Binding glutamyl-tRNA amidotransferase with a nanobody

The target was glutamyl-tRNA amidotransferase from Candidatus Moranbacteria: MALYETIGTHLIEAMKAGDTLRRDTLRLLLSAVKNAAIEKRKTPAEFADNEVEEVLRRLAKQRKDSIEQFRKGSREDLALREEAELNVLSAYLPQAMPEEELRALIAAALEESGITAKSEIGQAMGMVMKKVAGRATGDDVRRVVESLLS

The starting nanobody, numbered sequentially along its chain, was: QVQLVESGGGLVQAGDSLTLSCAASGRTSSIPVLGWFRQHPGKEREFVASIVVDVDWTYYADSVKGRFTISRDDVKNMVYLQMNSLKPEDTAVYYCAAATPSGDPTDAGSYDYWGQGTQVTVSS

The predicted pose of the binder on its target:
């Protein structure tokens, strides 16, 4: 089932359960996906999982930034509310790949393709980013790729 | 202070299509959920379809999924139920409903406002 469809199914479940936090967070998420799809001249149903995940990462980052600011201002009450929303959103993101697993995946991909030079980093990044499937950031992947290339 | 009026029911043959309409009036701007229910003779009302208005998320009973489509027109304050591939088992009085607070969209008890109903009869 596509991630967009899963989120919508979970919205209905939250409404049935009277889970107002989850319901409102998922409505905000679906609204953000709808707006992102409009910007790309697509329907939300046409969004691939990685496109939905991009929206999720943006919303999660916003919560992380707000939590930091509220705690700096000694507003733990507001930080806890943002943290609860962040927990709901984070459930839909892939778990980060352990560093050792990431290195192994990249090393195998580079060996298989014969890519060895730093001049080939663009080709390497394009290939590897598809293989990690959102379980590592582009910055982390680039760092590891650069460490493995000559 | 919301009034709902259904229309578009009638007698059709199995396999036909039919579109039900629901006109909403009154204080409609704060309604988060709209739905369609139906009542077979001697039975309780059963859920057919709903739409969560602000996100346009639609939800359907398994018995109608793939055949029925709920939609709305905000400008005209209309809710529609497009019914395709109708079966004799779809014969019922169809009701439009609206919930002011968000609750279980499949539970008739969660809906505060109801139309008078429109009869749909599907002959074999």
């Amino acid at each position: 089932m596509a991630l967009y469809e899963t989120i919508g199914t979970h919205l209905i479940e939250a409404m049935k359960a009277g889970d107002t936090l989850r319901r409102d967070t998922l409505r905000l998420l679906l609204s953000a996906v709808k707006n992102a799809a409009i910007e790309k001249r697509k329907t939300p149903a046409e969004f691939a999982d990685n496109e939905v995940e991009e929206v999720l990462r943006r919303l999660a980052k916003q919560r992380k930034d707000s939590i930091e600011q509220f705690r700096k201002g000694s507003r733990e009450d507001l930080a806890l509310r943002e943290e609860a929303e962040l927990n709901v959103l984070s459930a839909y993101l892939p778990q980060a790949m352990p560093e050792e697993e990431l290195r192994a995946l990249i090393a195998a991909a580079l060996e298989e393709s014969g890519i060895t030079a730093k001049s080939e980093i663009g080709q390497a990044m394009g290939m590897v980013m598809k293989k990690v499937a959102g379980r590592a950031t582009g910055d982390d992947v680039r760092r590891v790729v650069e460490s493995l290339l000559s | 202070q919301v009034q709902l009026v259904e229309s578009g029911g009638g007698l059709v043959q199995a396999g036909d299509s039919l579109t039900l309409s629901c006109a909403a009036s009154g204080r409609t701007s704060s309604i988060p959920v709209l739905g369609w229910f139906r009542q077979h003779p001697g039975k309780e009302r059963e859920f057919v379809a709903s739409i969560v208005v602000d996100v346009d998320w639609t939800y359907y009973a398994d018995s109608v999924k793939g055949r029925f489509t709920i939609s709305r027109d905000d400008v005209k304050n209309m809710v529609y139920l497009q019914m395709n591939s109708l079966k004799p088992e779809d014969t019922a009085v169809y009701y439009c409903a609206a919930a002011t607070p968000s609750g279980d969209p499949t539970d008739a008890g969660s809906y505060d406002y109801w139309g008078q109903g429109t009869q749909v009869t599907v002959s074999s």

Nothing was measured; every structure and every effect on binding was a model's prediction.

The first design, p.Val52Pro + p.Trp57Asp + p.Pro105His, was a far looser predicted binder than the start, which remained the working design. Binder Trp57 had rested against target Tyr4, Glu5, Gly8 and Ile12, while binder Val52 and Pro105 shared target Met15. The variant could not be placed reliably, perhaps because charged and polar groups suited this largely nonpolar patch poorly.

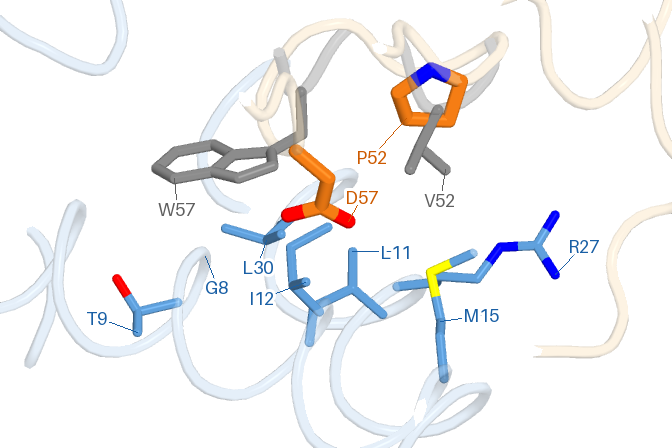
Changes p.Trp57Asp + p.Val52Pro on the earlier pose, with old side chains gray, new ones orange, and target residues including Gly8, Ile12 and Met15 blue. Each close-up shows one of several predicted models, with close polar atoms joined by dashes; some don't hold up in repeat predictions, and the text doesn't count them.

Relative to the working design, p.Val55Asn + p.Tyr59Asn + p.Asp104Asn was predicted to strongly disfavor complex formation. Binder Val55 had touched target Arg27, Leu30 and Ser31, with binder Tyr59 on target Ile12 and binder Asp104 on target Lys16. No dependable pose emerged, but the asparagines plausibly sacrificed both nonpolar surface and a useful charge.

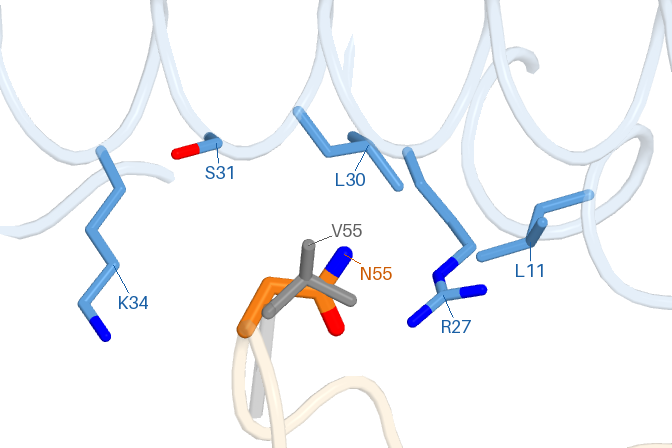
Change p.Val55Asn on the earlier pose, near target Arg27, Leu30 and Ser31.

As for p.Asp54Glu + p.Trp57His + p.Asp104Tyr, this binder was modelled to bind far more loosely. Binder Asp54 had formed a salt bridge with target Arg27. Glutamate kept the charge but lengthened its reach, histidine shrank the ring at 57, and tyrosine removed an acid beside target Lys16. The new contacts were uncertain.

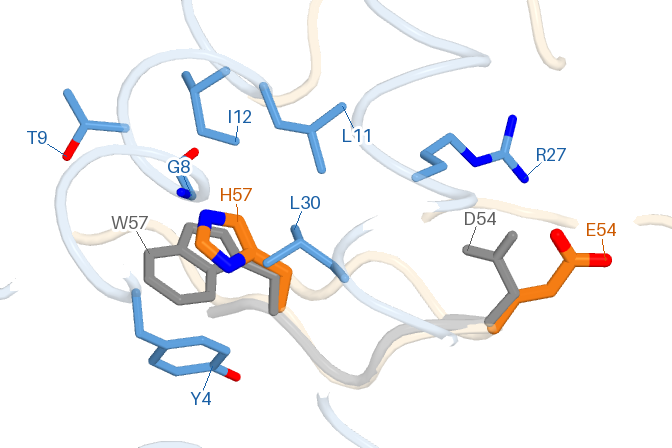
Changes p.Trp57His + p.Asp54Glu on the earlier pose, near target Tyr4, Ile12 and Arg27.

Under p.Asp56Thr + p.Asp104Asn, predicted binding was far worse. Binder Asp56 had made a salt bridge with target Lys34, so both changes neutralized acids facing lysines. Lost charge attraction was a reasonable explanation, though there was no trustworthy pose to check.

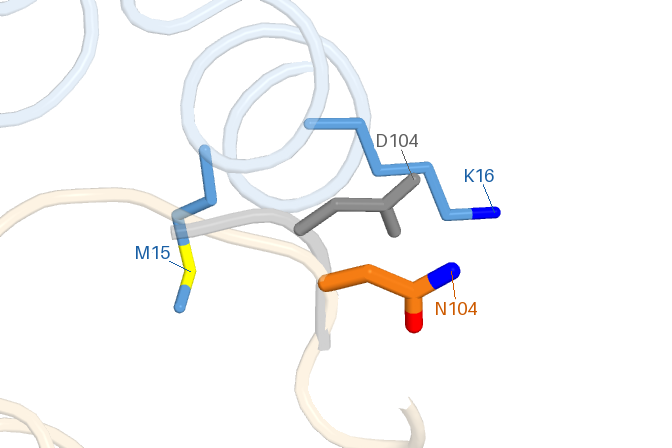
Change p.Asp104Asn beside target Met15 and Lys16.

The computed interaction between the target and the p.Asp54Ser + p.Trp57Lys + p.Asp104Ala variant suffered greatly. The binder gave up the acids facing target Arg27 and Lys16, traded a broad ring for a positive charge, and found no clear placement. Added positive charge probably suited this basic site badly.

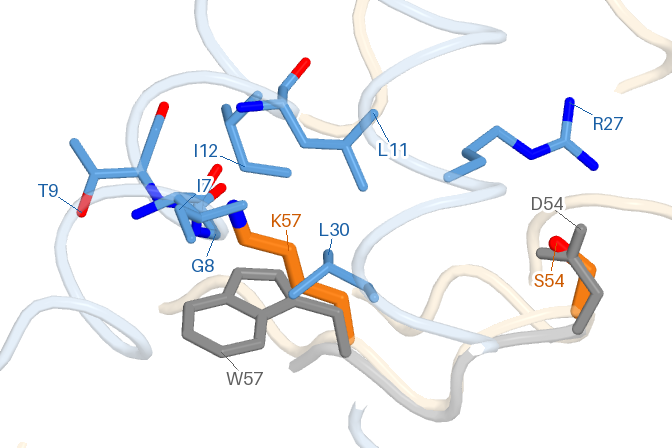
Changes p.Trp57Lys + p.Asp54Ser on the earlier pose, near target Gly8, Ile12 and Arg27.

The complex with the binder bearing p.Trp57Phe + p.Ser102Gly + p.Pro105Phe was expected to be far looser. Binder Ser102 had touched target Arg23, and binder Pro105 had lain on target Ile12 and Met15. Adding glycine and removing proline may have made CDR3, the third binding loop, too flexible, but the pose was unresolved and no change was isolated.

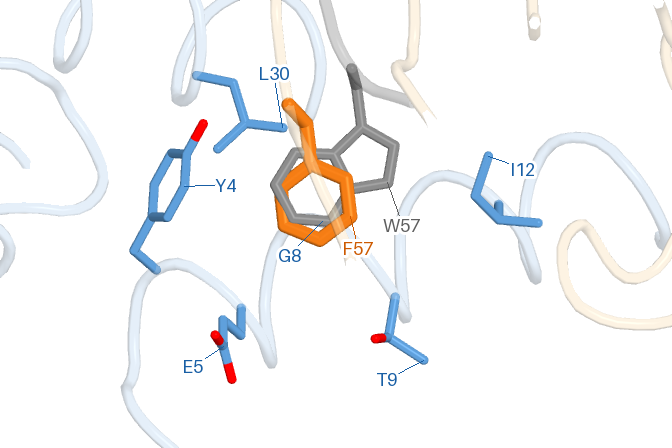
Change p.Trp57Phe among target Tyr4, Glu5, Gly8 and Ile12.

Next came p.Val55Ile + p.Ala108Ser, a far looser predicted binder than the working design. Isoleucine added only a little bulk near target Leu30, and binder Ala108 had made no lasting target contact. The variant lacked a reliable pose, and the old contacts did not explain why.

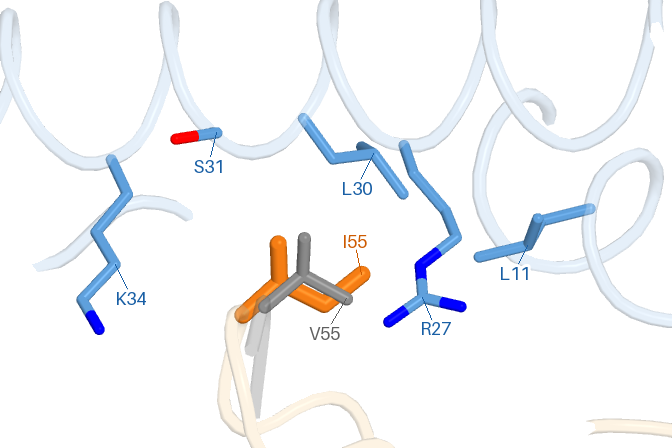
Change p.Val55Ile near target Arg27, Leu30 and Ser31.

Compared with the working design, p.Asp104Gly + p.Thr106Lys strongly disfavored the modelled complex. Both original binder residues had leaned on target Lys16. Removing an acid and adding a lysine there may have turned attraction into repulsion, although the new arrangement was undetermined.

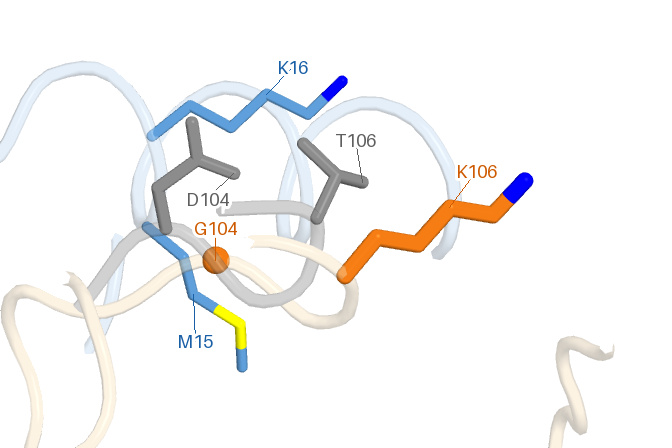
Changes p.Asp104Gly + p.Thr106Lys beside target Met15 and Lys16.

With p.Val52Tyr + p.Thr106Gln, the binder was predicted to hold the target far more loosely. Binder Val52 and Thr106 had met target Met15 and Lys16, respectively. Both replacements were larger, suggesting crowding, but no convincing pose was available to confirm it.

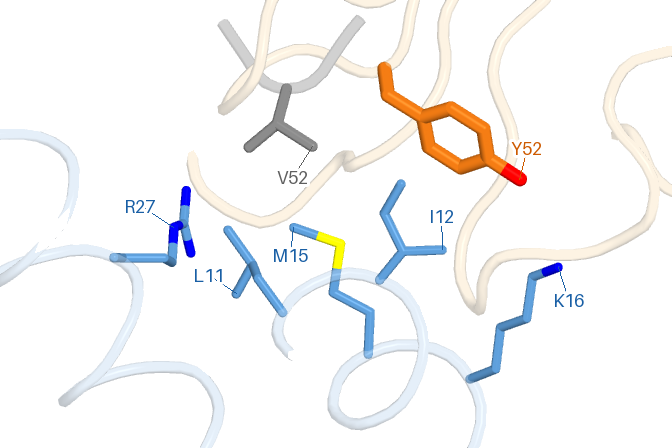
Change p.Val52Tyr near target Leu11, Ile12 and Met15.

Under p.Trp57Phe + p.Tyr59Met, predicted binding was about the same, and the changes were not kept. Binder Phe57 still covered target Tyr4, Gly8 and Ile12, without tryptophan's contact with target Glu5 or its hydrogen bond to the Gly8 backbone. Binder Met59 still reached target Ile12. Elsewhere, binder Asp104 gained a salt bridge with target Lys16, binder Thr106 left that lysine, and binder Val52 and Pro105 lost target Met15. Nonpolar coverage at 57 seemed to matter more than the hydrogen bond.

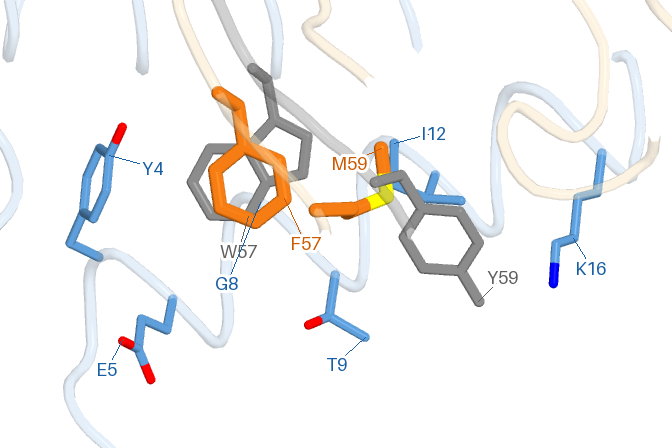
Changes p.Trp57Phe + p.Tyr59Met near target Tyr4, Gly8 and Ile12.

The modelled interaction with the p.Val55Ile + p.Trp57Phe + p.Ser102Tyr variant benefited, and this became the working design. Where serine had touched only target Arg23, binder Tyr102 spread across target Met15, Arg23 and Arg27 and hydrogen-bonded to Arg27. Binder Ile55 kept target Leu30 and Ser31 but left Arg27, and binder Phe57 covered target Tyr4, Gly8 and Ile12. Target Lys16 gained a salt bridge from binder Asp104, and its packing against binder Thr106 gave way to a hydrogen bond. Tyrosine's ring and hydroxyl plausibly suited a methionine flanked by arginines, but the credit belonged to the combination.

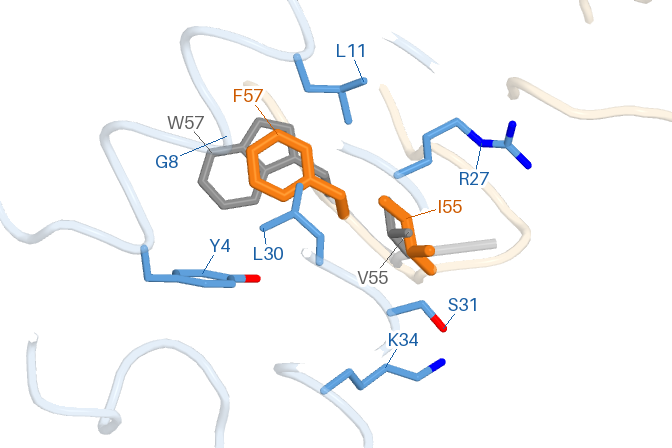
Changes p.Trp57Phe + p.Val55Ile near target Tyr4, Gly8, Leu30 and Ser31.

The complex with the binder bearing p.Pro101Ser + p.Gly103Asp was predicted to be tighter, and both changes joined the working design. Before and after, binder position 101 had no persistent target contact and position 103 only grazed target Met15. The contacts did not explain the gain; altered loop flexibility or extra negative charge might have contributed.

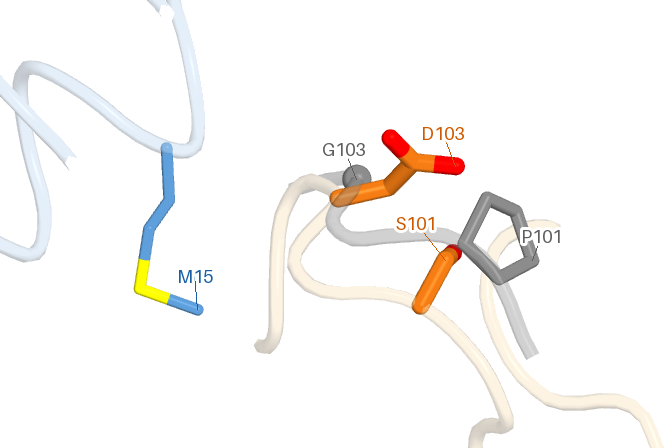
Changes p.Gly103Asp + p.Pro101Ser with target Met15.

The design p.Asp54Tyr + p.Phe57Met + p.Asp104Val was a far looser computed binder than the new working design. It removed the acids bridging to target Arg27 and Lys16, along with the ring lying against target Tyr4, Gly8 and Ile12. Any of these losses could have mattered, and no firm pose remained.

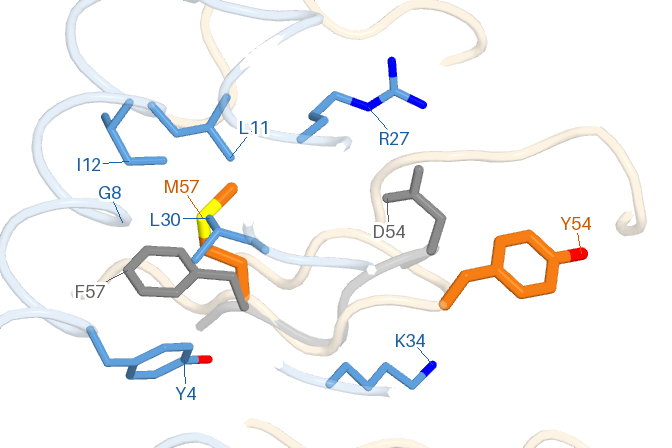
Changes p.Asp54Tyr + p.Phe57Met on the earlier pose, near target Tyr4, Ile12 and Arg27.

Relative to the working design, p.Tyr59Lys + p.Asp104Glu was expected to greatly disfavor complex formation. Binder Lys59 lost tyrosine's contact with target Ile12 and merely brushed target Thr9. Binder Glu104, though still acidic, no longer held target Lys16. The pose shifted, bringing new contacts that included a salt bridge from binder Lys65 to target Glu5. Among the losses, binder Val52 left target Met15, and binder Asp54 lost a backbone hydrogen bond with target Lys34. Keeping the charge at 104 was not enough in this pairing.

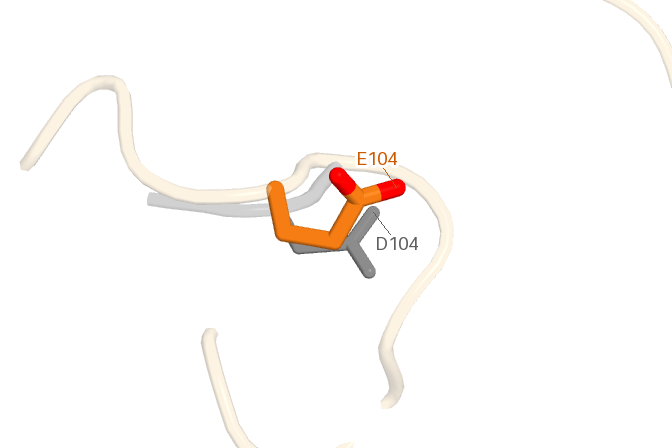
Change p.Asp104Glu, with the old binder laid onto the new pose and no target residue near enough to draw.

As for p.Asp56Ser + p.Tyr102Asp + p.Asp104Gly, it was predicted to bind far more loosely and was dropped. Binder Asp102 still touched target Met15 and formed salt bridges with target Arg23 and Arg27. However, binder Ser56 only skimmed target Lys34, and binder Gly104 lost target Lys16. The new arginine bridges apparently could not repay the loss of the lysine bridges and the tyrosine ring.

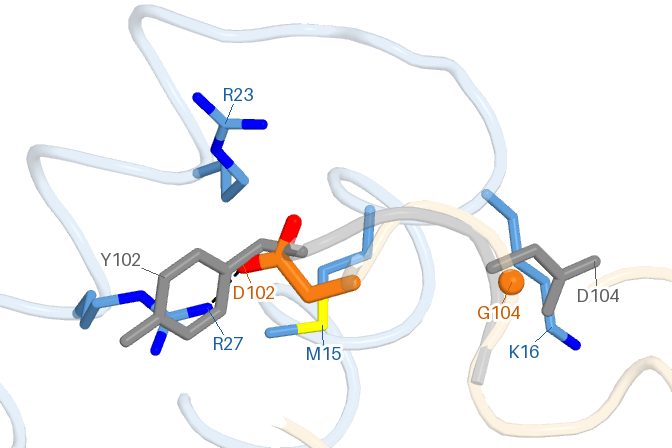
Changes p.Tyr102Asp + p.Asp104Gly near target Met15, Lys16, Arg23 and Arg27.

Under p.Tyr102Phe + p.Thr106Asn, modelled binding was worse, and the working design stood. Binder Phe102 kept tyrosine's packing but lacked the hydroxyl to bond with target Arg27. Binder Asn106 touched target Lys16 without threonine's hydrogen bond, and binder Asp104 lost its salt bridge there. These polar contacts probably added something beyond packing.

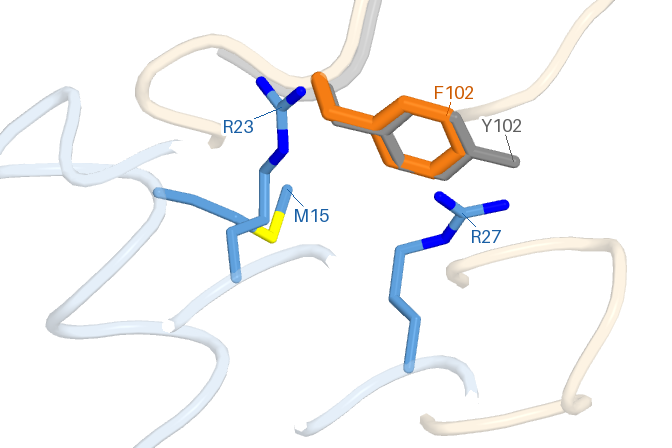
Change p.Tyr102Phe among target Met15, Arg23 and Arg27.

The predicted interaction with the p.Asp56Glu + p.Phe57Asn + p.Asp104Asn variant suffered severely. The acid facing target Lys34 grew longer, the ring on target Ile12 became a small amide, and the partner of target Lys16 lost its charge. With no settled pose, their effects could not be separated.

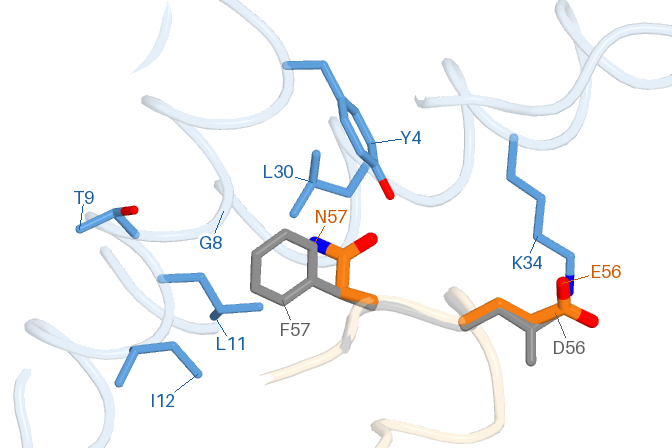
Changes p.Phe57Asn + p.Asp56Glu on the earlier pose, near target Tyr4, Ile12 and Lys34.

The best design overall carried p.Val55Ile + p.Trp57Phe + p.Pro101Ser + p.Ser102Tyr + p.Gly103Asp and was predicted to bind far better than the start: QVQLVESGGGLVQAGDSLTLSCAASGRTSSIPVLGWFRQHPGKEREFVASIVVDIDFTYYADSVKGRFTISRDDVKNMVYLQMNSLKPEDTAVYYCAAATSYDDPTDAGSYDYWGQGTQVTVSS

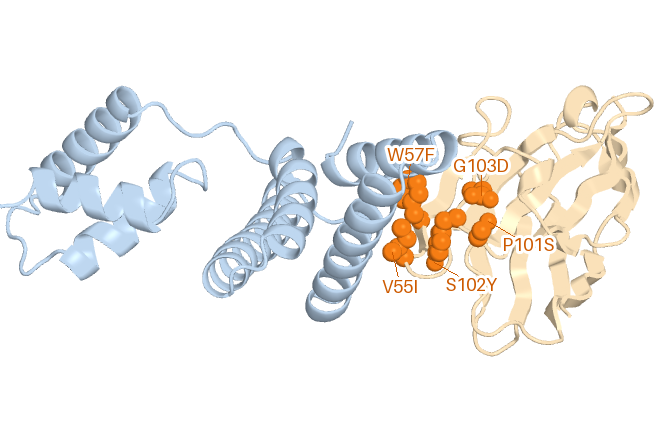
The whole final complex, with the target pale blue, the binder pale orange, and side chains differing from the start as orange spheres.

Against these target helices, the predictions favored nonpolar contacts supported by acids. In the binder's CDR2 loop, that meant an aromatic ring at 57 over target Tyr4, Gly8 and Ile12, tyrosine or possibly methionine at 59, and branched nonpolar side chains at 52 and 55 against target Met15 and Leu30. In CDR3, it meant tyrosine at 102 across target Met15, Arg23 and Arg27, proline at 105 on target Ile12 and Met15, and threonine at 106 bonding to target Lys16. Binder Ser101 and Asp103 helped as a pair, for unclear reasons. Binder aspartates at 54, 56 and 104 matched target Arg27, Lys34 and Lys16, respectively.

The predictions disfavored designs that removed or lengthened those aspartates, put strongly polar residues at 55, 57 or 59, or added lysine at the interface. Every design combined several changes, so these preferences for single positions remained inferences.